Working through substitutions in a minibinder against a STAS/SEC14 domain protein

The target was a STAS/SEC14 domain-containing protein from Noviherbaspirillum autotrophicum: MLNHCSDTSGKLTDEIQLVNHPSFDLSFVEHGNYVRIQWKGRQTLSTIQEGCKHLHKLLLEYEADKVLNDGRYVVGSWATSVPWIVYRFLPLARRAGMRMAAHVLAHERHSKLSAHAVRLVTDFCEWNIELFQTIDTAEAWLTRQSCGKSS

The starting design was a 63-residue minibinder: GPLSPEEAREEFKEGIRELIRVLRNSIRALENEPFGNLTPEEKREIIRKQRKAIRKYEEILKQ

The two are predicted to dock like this:
């Protein structure tokens, strides 16, 4: 029997896989109108910058205003990249139309701490970034009209 | 195995050191680079608050 969700078109219509890279994957999620980036393994400033470059292009291409930043499988600290993310990348993402970002925390402690460091630094700036333990809660937050202020 | 109390305390302190490192890196970037979305006044206020936070974390490390 070949009837095991072999309909790959459903996968293509719901979530469009756009970038596959050793350190990250990016896709566009049609039903929620958001870009998803899933980070994989240890990250450096270089891999973070590369993933963010693709994310910026997709925000512009799809006119998306929401990001799901899936950090569940990141290992090690990326804290040294935080100033670049906050002071260089986030302004570019805002100009591209990003209004809210959900970050899903890593299982690994040092990577989880790096995400809390981002939140700490962004408390001094006007960014709508929230941290979540699970993908399901992050997606629920992104897809509710809780971002209705930006309409 | 599970961390001993001494290992757990050292892990907590290393986490605080990482937060201090992030704040110091942020202050260095704000002092040395132009950011078009921030006025000089906004930068000074952010730096002041981040220096205050570093002092609080340094106090925690002494305990």
């Amino acid at each position: 029997m070949l009837n095991h969700c072999s309909d790959t078109s459903g996968k293509l219509t719901d979530e469009i896989q756009l970038v596959n890279h050793p350190s990250f994957d990016l896709s566009f999620v049609e039903h929620g109108n958001y870009v998803r980036i899933q980070w994989k393994g240890r990250q450096t400033l270089s891999t973070i910058q590369e993933g963010c470059k693709h994310l910026h292009k997709l925000l512009l291409e799809y006119e998306a205003d929401k990001v799901l930043n899936d950090g569940r499988y990141v290992v090690g600290s990326w804290a040294t990249s935080v100033p670049w993310i906050v002071y260089r990348f986030l302004p570019l993402a805002r100009r591209a139309g990003m209004r809210m970002a959900a970050h899903v925390l890593a299982h690994e402690r040092h990577s989880k701490l790096s995400a809390h460091a981002v939140r700490l630094v962004t408390d001094f700036c006007e960014w709508n970034i929230e941290l979540f333990q699970t993908i399901d809660t992050a997606e629920a937050w992104l897809t509710r009209q809780s971002c209705g202020k930006s309409s | 195995g599970p961390l001993s109390p001494e290992e757990a305390r050292e892990e907590f302190k290393e986490g605080i050191r990482e937060l201090i490192r992030v704040l110091r890196n942020s202050i260095r970037a704000l002092e040395n680079e132009p950011f078009g979305n921030l006025t000089p006044e906004e930068k000074r206020e952010i730096i002041r608050k981040q220096r205050k936070a570093i002092r609080k974390y340094e106090e925690i490390l002494k305990q």

The site on the target was mostly helical, running from the loop residue Ser77 through Ala79, Val82, Pro83, Tyr87, Arg88 and Pro91, and taking in Arg109, Leu113, Ala117, Leu120, Val121, Phe124 and Cys125. The binder had two helices joined by a loop, and every substitution below was made in the binder. All structures and outcomes here were computed, with the modelled interface as the basis for judgment, and none was measured.

The first round put alanine in place of both Ser26 and Leu30, in the first helix. The starting design could not be placed reliably on the target, so neither had known contacts. The predicted effect was negative. The variant could not be placed either, leaving no structural explanation.

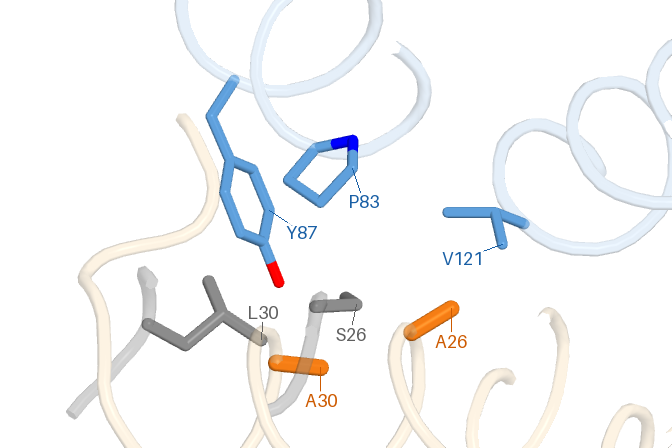
Alanine in place of Ser26 and Leu30 near the target's Pro83, Tyr87 and Val121, with old side chains gray, new ones orange and target residues blue. In every panel, a dashed line is a polar contact in that particular model; only those that persist from model to model count as bonds in the text.

Next came phenylalanine in place of Ala29, another first-helix residue without established partners. Predicted binding was about the same. The added ring did not settle the binder's position, and the starting sequence remained the working design.

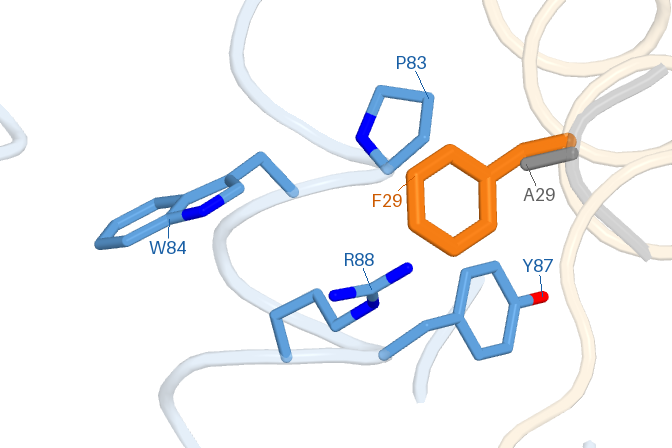
Phenylalanine in place of Ala29, with the target's Pro83, Trp84, Tyr87 and Arg88.

Round three tried lysine in place of Asn37, in the loop, where contacts were also unknown. This version was expected to be a weaker binder. Its placement stayed uncertain, so the cost could not be traced to any interaction.

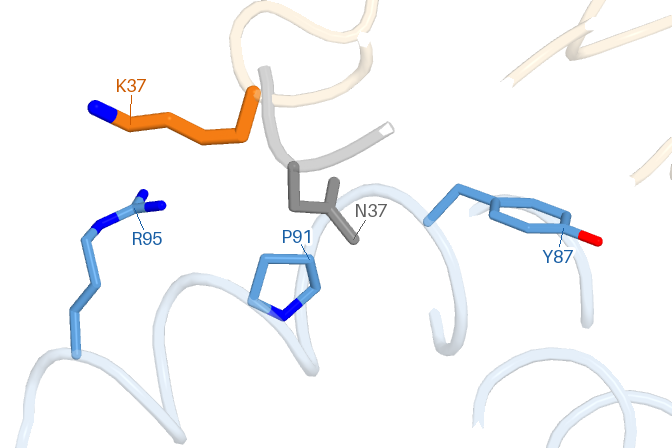
Lysine in place of Asn37, with the target's Tyr87, Pro91 and Arg95.

Round four put aspartate in place of Gly15, a first-helix position with no side chain and no known contacts. The predicted effect was strongly positive, and this became the working design. The binder now had a well-defined position, with Asp15 forming a salt bridge to the target's Arg109 and resting against Leu113. The charge pair probably helped fix the helix on the site, and replacing a flexible glycine may also have steadied the helix itself.

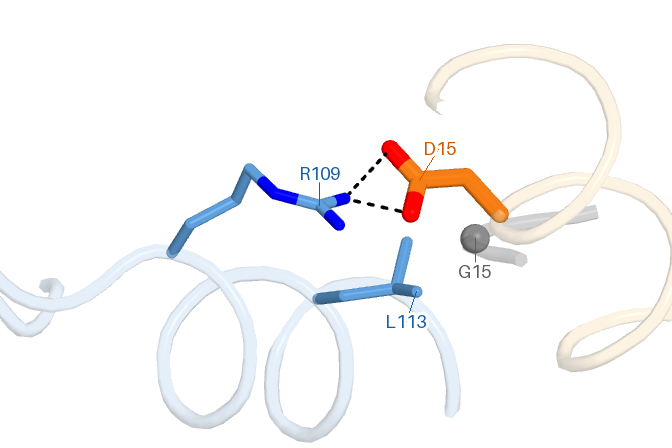
Aspartate in place of Gly15, with the target's Arg109 and Leu113.

Round five combined phenylalanine in place of Leu19 with leucine in place of Phe35. From the first helix, Leu19 had touched the target's Leu113, Ala117 and Leu120, while Phe35 in the loop lay against Tyr87 and Arg88. The pair was expected to make a weaker binder. Both positions kept their partners and Phe19 also reached the target's His116, but the binder's Ile46 lost touch with Phe124. The binder may have shifted, though neither substitution could be singled out.

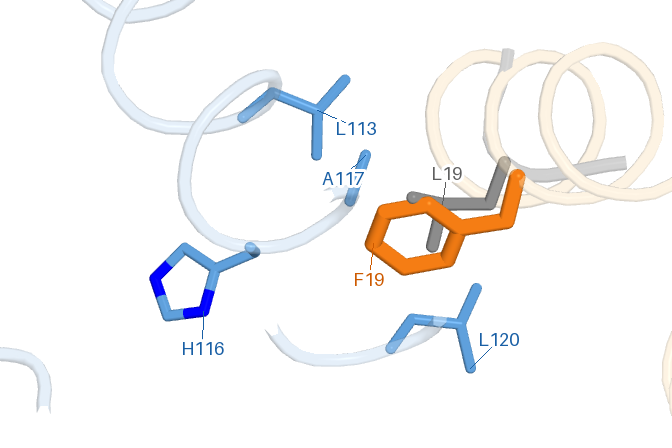
Phenylalanine in place of Leu19, with the target's Leu113, His116, Ala117 and Leu120.

In round six, histidine went in place of Asn37, which by now touched the target's Pro91, and leucine in place of Tyr57, which met Leu120 from the second helix. The predicted effect was positive, and both were carried into the working design. His37 kept the Pro91 contact and added Tyr87, whereas Leu57 had no consistent contact with the target. An imidazole ring plausibly suited those ring-shaped neighbors, but the gain belonged to the pair, since neither was tried alone.

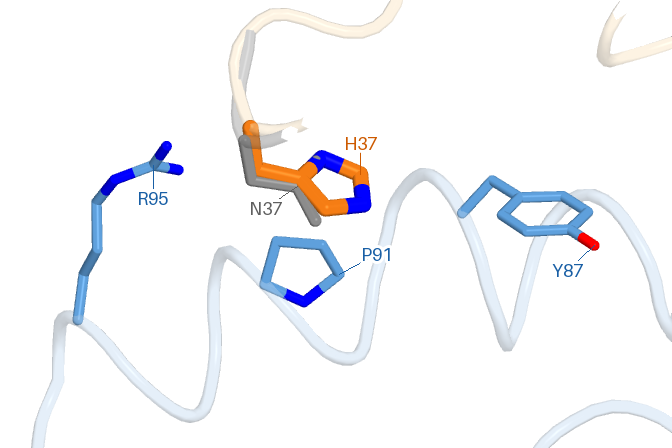
Histidine in place of Asn37, with the target's Tyr87, Pro91 and Arg95.

Round seven tested isoleucine in place of Leu19, which spanned the target's Leu113, Ala117 and Leu120. A weaker binder was expected. Ile19 reached only Leu113. The two side chains have the same atoms, but isoleucine branches closer to the backbone, and that shape apparently covered this hydrophobic patch less well.

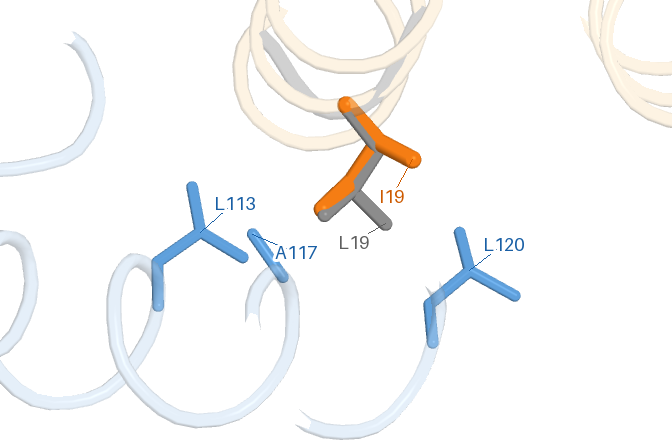
Isoleucine in place of Leu19, with the target's Leu113, Ala117 and Leu120.

Round eight used phenylalanine in place of Leu30 and isoleucine in place of Phe35. Both original residues leaned on the target's Tyr87, and Phe35 also on Arg88. The predicted effect was strongly negative. The binder no longer had a dependable placement, perhaps because two side chains around the same tyrosine had changed shape at once.

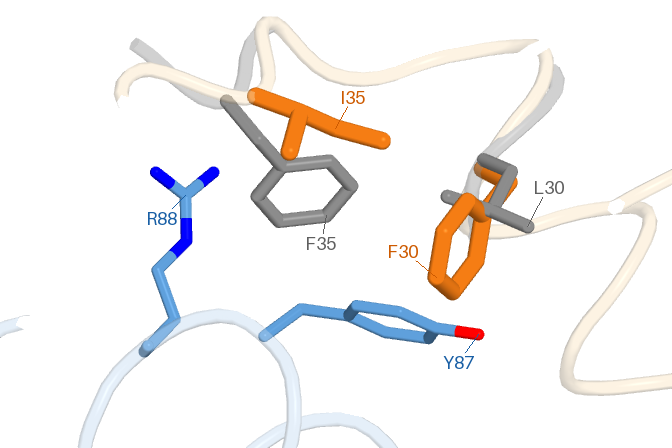
Phenylalanine in place of Leu30 and isoleucine in place of Phe35, overlaid on the working design's pose, with the target's Tyr87 and Arg88.

The ninth round put glutamate in place of Asp15 and methionine in place of Ala29. Asp15 had paired with the target's Arg109 and touched Leu113, while Ala29 only grazed Pro83. The result was expected to be a much weaker binder. Glu15 kept the salt bridge and the Leu113 contact, and Met29 lay against Pro83 and Arg88. The binder's Val22 gained contact with Ala79 and its Ser26 with Pro83, but Ser26 lost a hydrogen bond to Tyr87. Either longer side chain might have nudged the helix, and the added contacts did not compensate.

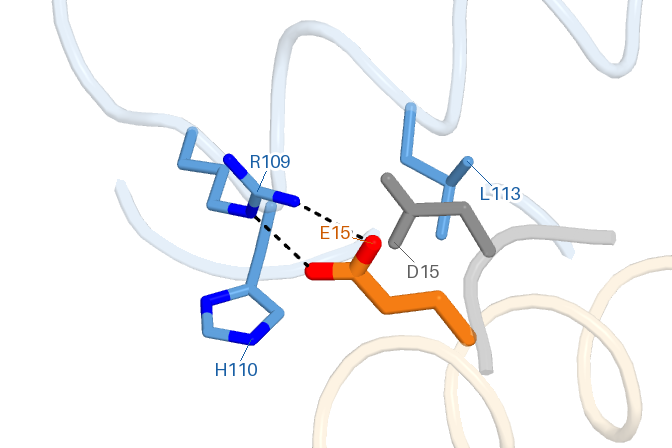
Glutamate in place of Asp15, with the target's Arg109, His110 and Leu113.

Round ten placed arginine in place of Gln50, a second-helix residue that hydrogen-bonded to the target's Tyr87 and lay against Phe124. Here the predicted effect was strongly negative, and no reliable complex emerged. A longer, charged side chain was probably a poor match for a largely nonpolar spot where a neutral amide had fitted.

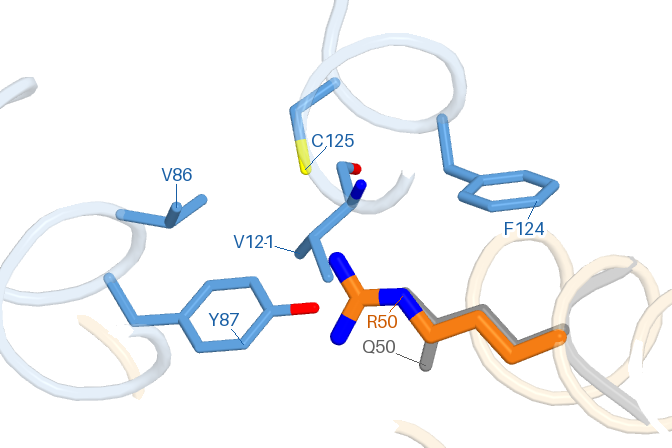
Arginine in place of Gln50, overlaid on the working design's pose, with the target's Val86, Tyr87, Val121, Phe124 and Cys125.

Round eleven put glycine back in place of Asp15, the partner of the target's Arg109 and Leu113. This was expected to be a far weaker binder. The salt bridge disappeared and Gly15 merely brushed Leu113. The binder's Leu19 also came away from Leu113, while its Val22 picked up Ala79. Together with round four, this suggested that the aspartate helped position its neighbors as well as supplying a charge.

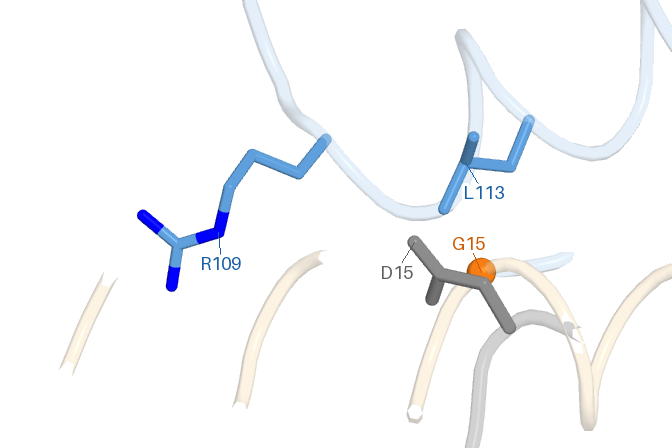
Glycine in place of Asp15, with the target's Arg109 and Leu113.

Round twelve made a single substitution, phenylalanine in place of Leu30, which sat against the target's Tyr87. The predicted effect was large and negative, with the binder's position again unresolved. The rigid ring was likely too bulky beside the tyrosine. This substitution alone could have accounted for round eight, leaving the role of isoleucine at position 35 unknown.

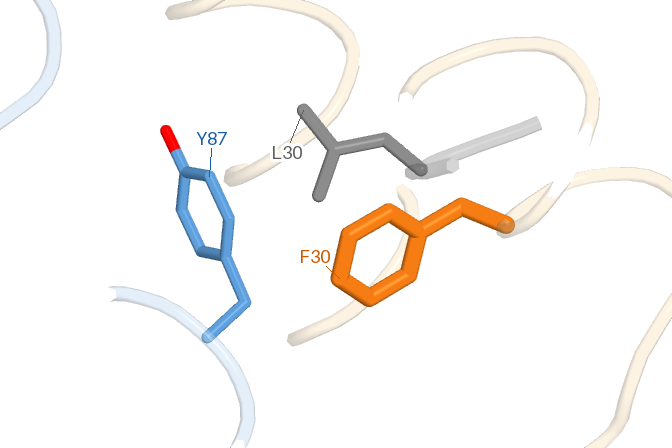
Phenylalanine in place of Leu30, with the target's Tyr87.

Round thirteen paired phenylalanine in place of Leu19 with tryptophan in place of Phe35. The leucine had covered the target's Leu113, Ala117 and Leu120, and Phe35 had met Tyr87 and Arg88. A much weaker binder was expected. Those contacts survived, Phe19 added His116, and the binder's His37 gained a hydrogen bond to the Tyr87 backbone. However, the binder's Glu18 lost its hydrogen bond to Ser77, and the target's Arg88 lost both its salt bridge to Glu33 and its hydrogen bond to the Pro34 backbone. The extra bulk may have pushed these polar partners apart, though the two rings could not be judged separately.

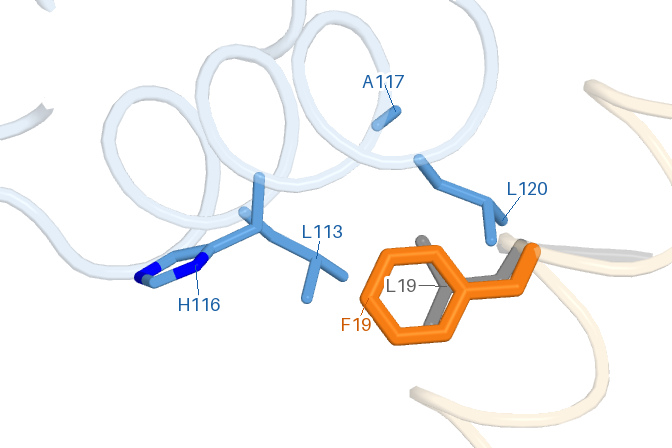
Phenylalanine in place of Leu19, with the target's Leu113, His116, Ala117 and Leu120.

In round fourteen, glutamine went in place of Glu33, the loop's salt-bridge partner for the target's Arg88, and leucine in place of Ile46, which touched Phe124 from the second helix. The predicted effect was roughly neutral, and the working design stood. Gln33 hydrogen-bonded to Arg88 and Leu46 still met Phe124. Both positions seemed to tolerate a close substitute, unless opposing effects had cancelled.

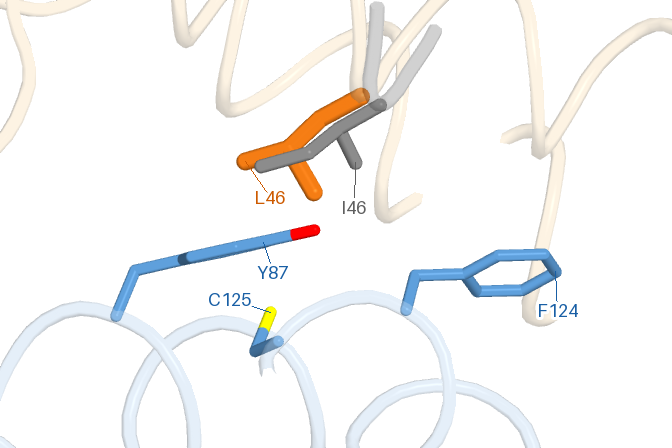
Leucine in place of Ile46, with the target's Tyr87, Phe124 and Cys125.

Round fifteen tried alanine in place of Leu23 and threonine in place of Ser26. On the first helix, Leu23 had touched the target's Leu120 and Ser26 had hydrogen-bonded to Tyr87. The variant was expected to be a far weaker binder, and it could not be placed with confidence. Alanine may have left a hydrophobic gap, threonine's extra methyl may have crowded the hydrogen bond, or both.

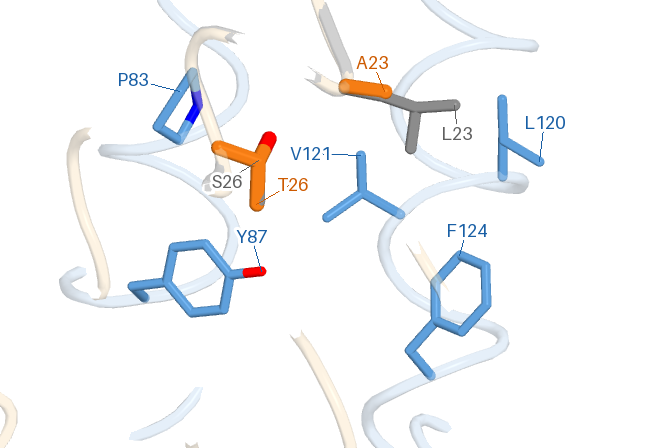
Threonine in place of Ser26 and alanine in place of Leu23, overlaid on the working design's pose, with the target's Pro83, Tyr87, Leu120, Val121 and Phe124.

Round sixteen put arginine in place of Glu18 and leucine in place of Phe35. Glu18, in the first helix, had hydrogen-bonded to the target's Ser77 and touched Leu113, and Phe35 had rested on Tyr87 and Arg88. The predicted effect was strongly negative, with no trustworthy placement. A positive charge near the target's Arg109 was a plausible cause, but Leu35 had also appeared in round five's setback and could have contributed.

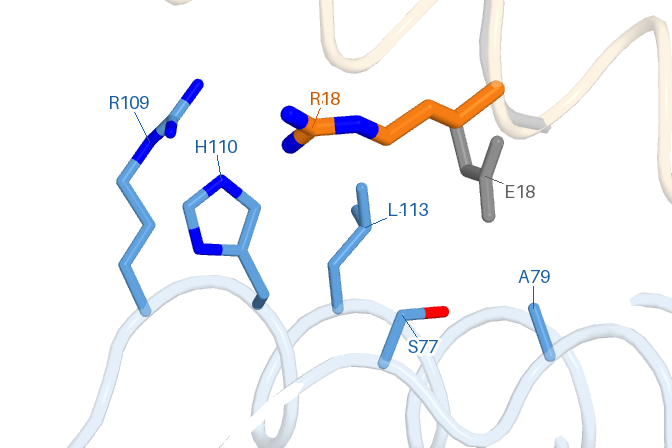
Arginine in place of Glu18, overlaid on the working design's pose, with the target's Ser77, Ala79, Arg109, His110 and Leu113.

Round seventeen changed the loop, with methionine in place of Pro34 and valine in place of Leu38. The Pro34 backbone had hydrogen-bonded to the target's Arg88, and Leu38 had touched Tyr87. This was expected to be a much weaker binder. Neither new residue held a lasting contact with the target. Losing proline may have loosened the loop, and valine may have been too short to reach the tyrosine.

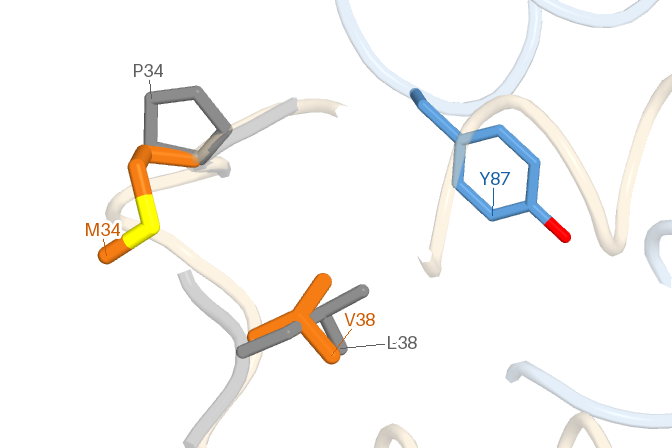
Methionine in place of Pro34 and valine in place of Leu38, with the target's Tyr87.

The best design overall came from round six, carried Asp15, His37 and Leu57, and was expected to be a far stronger binder than the start: GPLSPEEAREEFKEDIRELIRVLRNSIRALENEPFGHLTPEEKREIIRKQRKAIRKLEEILKQ

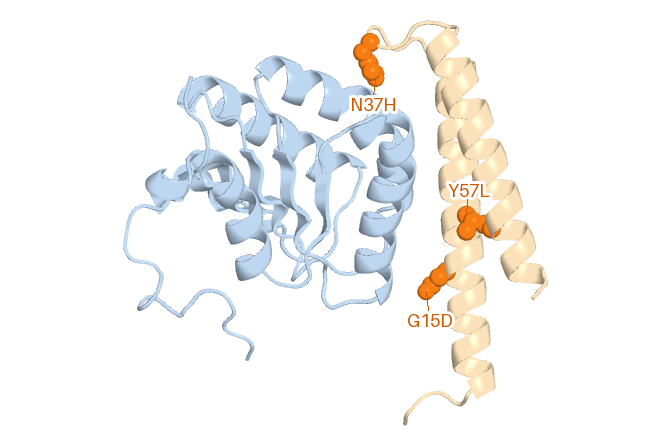
The whole final complex, with the target pale blue, the binder pale orange and the side chains that differ from the start as orange spheres.

For this target, the predictions favored acidic binder residues near its Arg109. Asp15 had the clearest support, and Glu11 paired with the same arginine while Glu18 reached Ser77. The target's Leu113, Ala117 and Leu120 were best served by aliphatic side chains, especially leucine at binder position 19, with Val22 and Leu23 alongside.

The target's Tyr87 was the hub, with hydrogen bonds from the binder's small Ser26 and neutral Gln50, and close contact from Leu30, Phe35, His37 and Leu38. The target's Arg88 was met by the Pro34 backbone and by glutamate or glutamine at position 33, and its Phe124 by Lys49, Gln50 and isoleucine or leucine at 46.

The predictions argued against glycine at binder position 15, isoleucine at 19, phenylalanine at 30, arginine at 50 and, in the starting design, lysine at 37. More tentatively, since these came in pairs, they disfavored aromatic bulk at 19, arginine at 18 and replacing Leu23, Ser26, Pro34, Phe35 or Leu38. Larger side chains that added contacts did not pay off in the modelled complexes when existing hydrogen bonds were lost.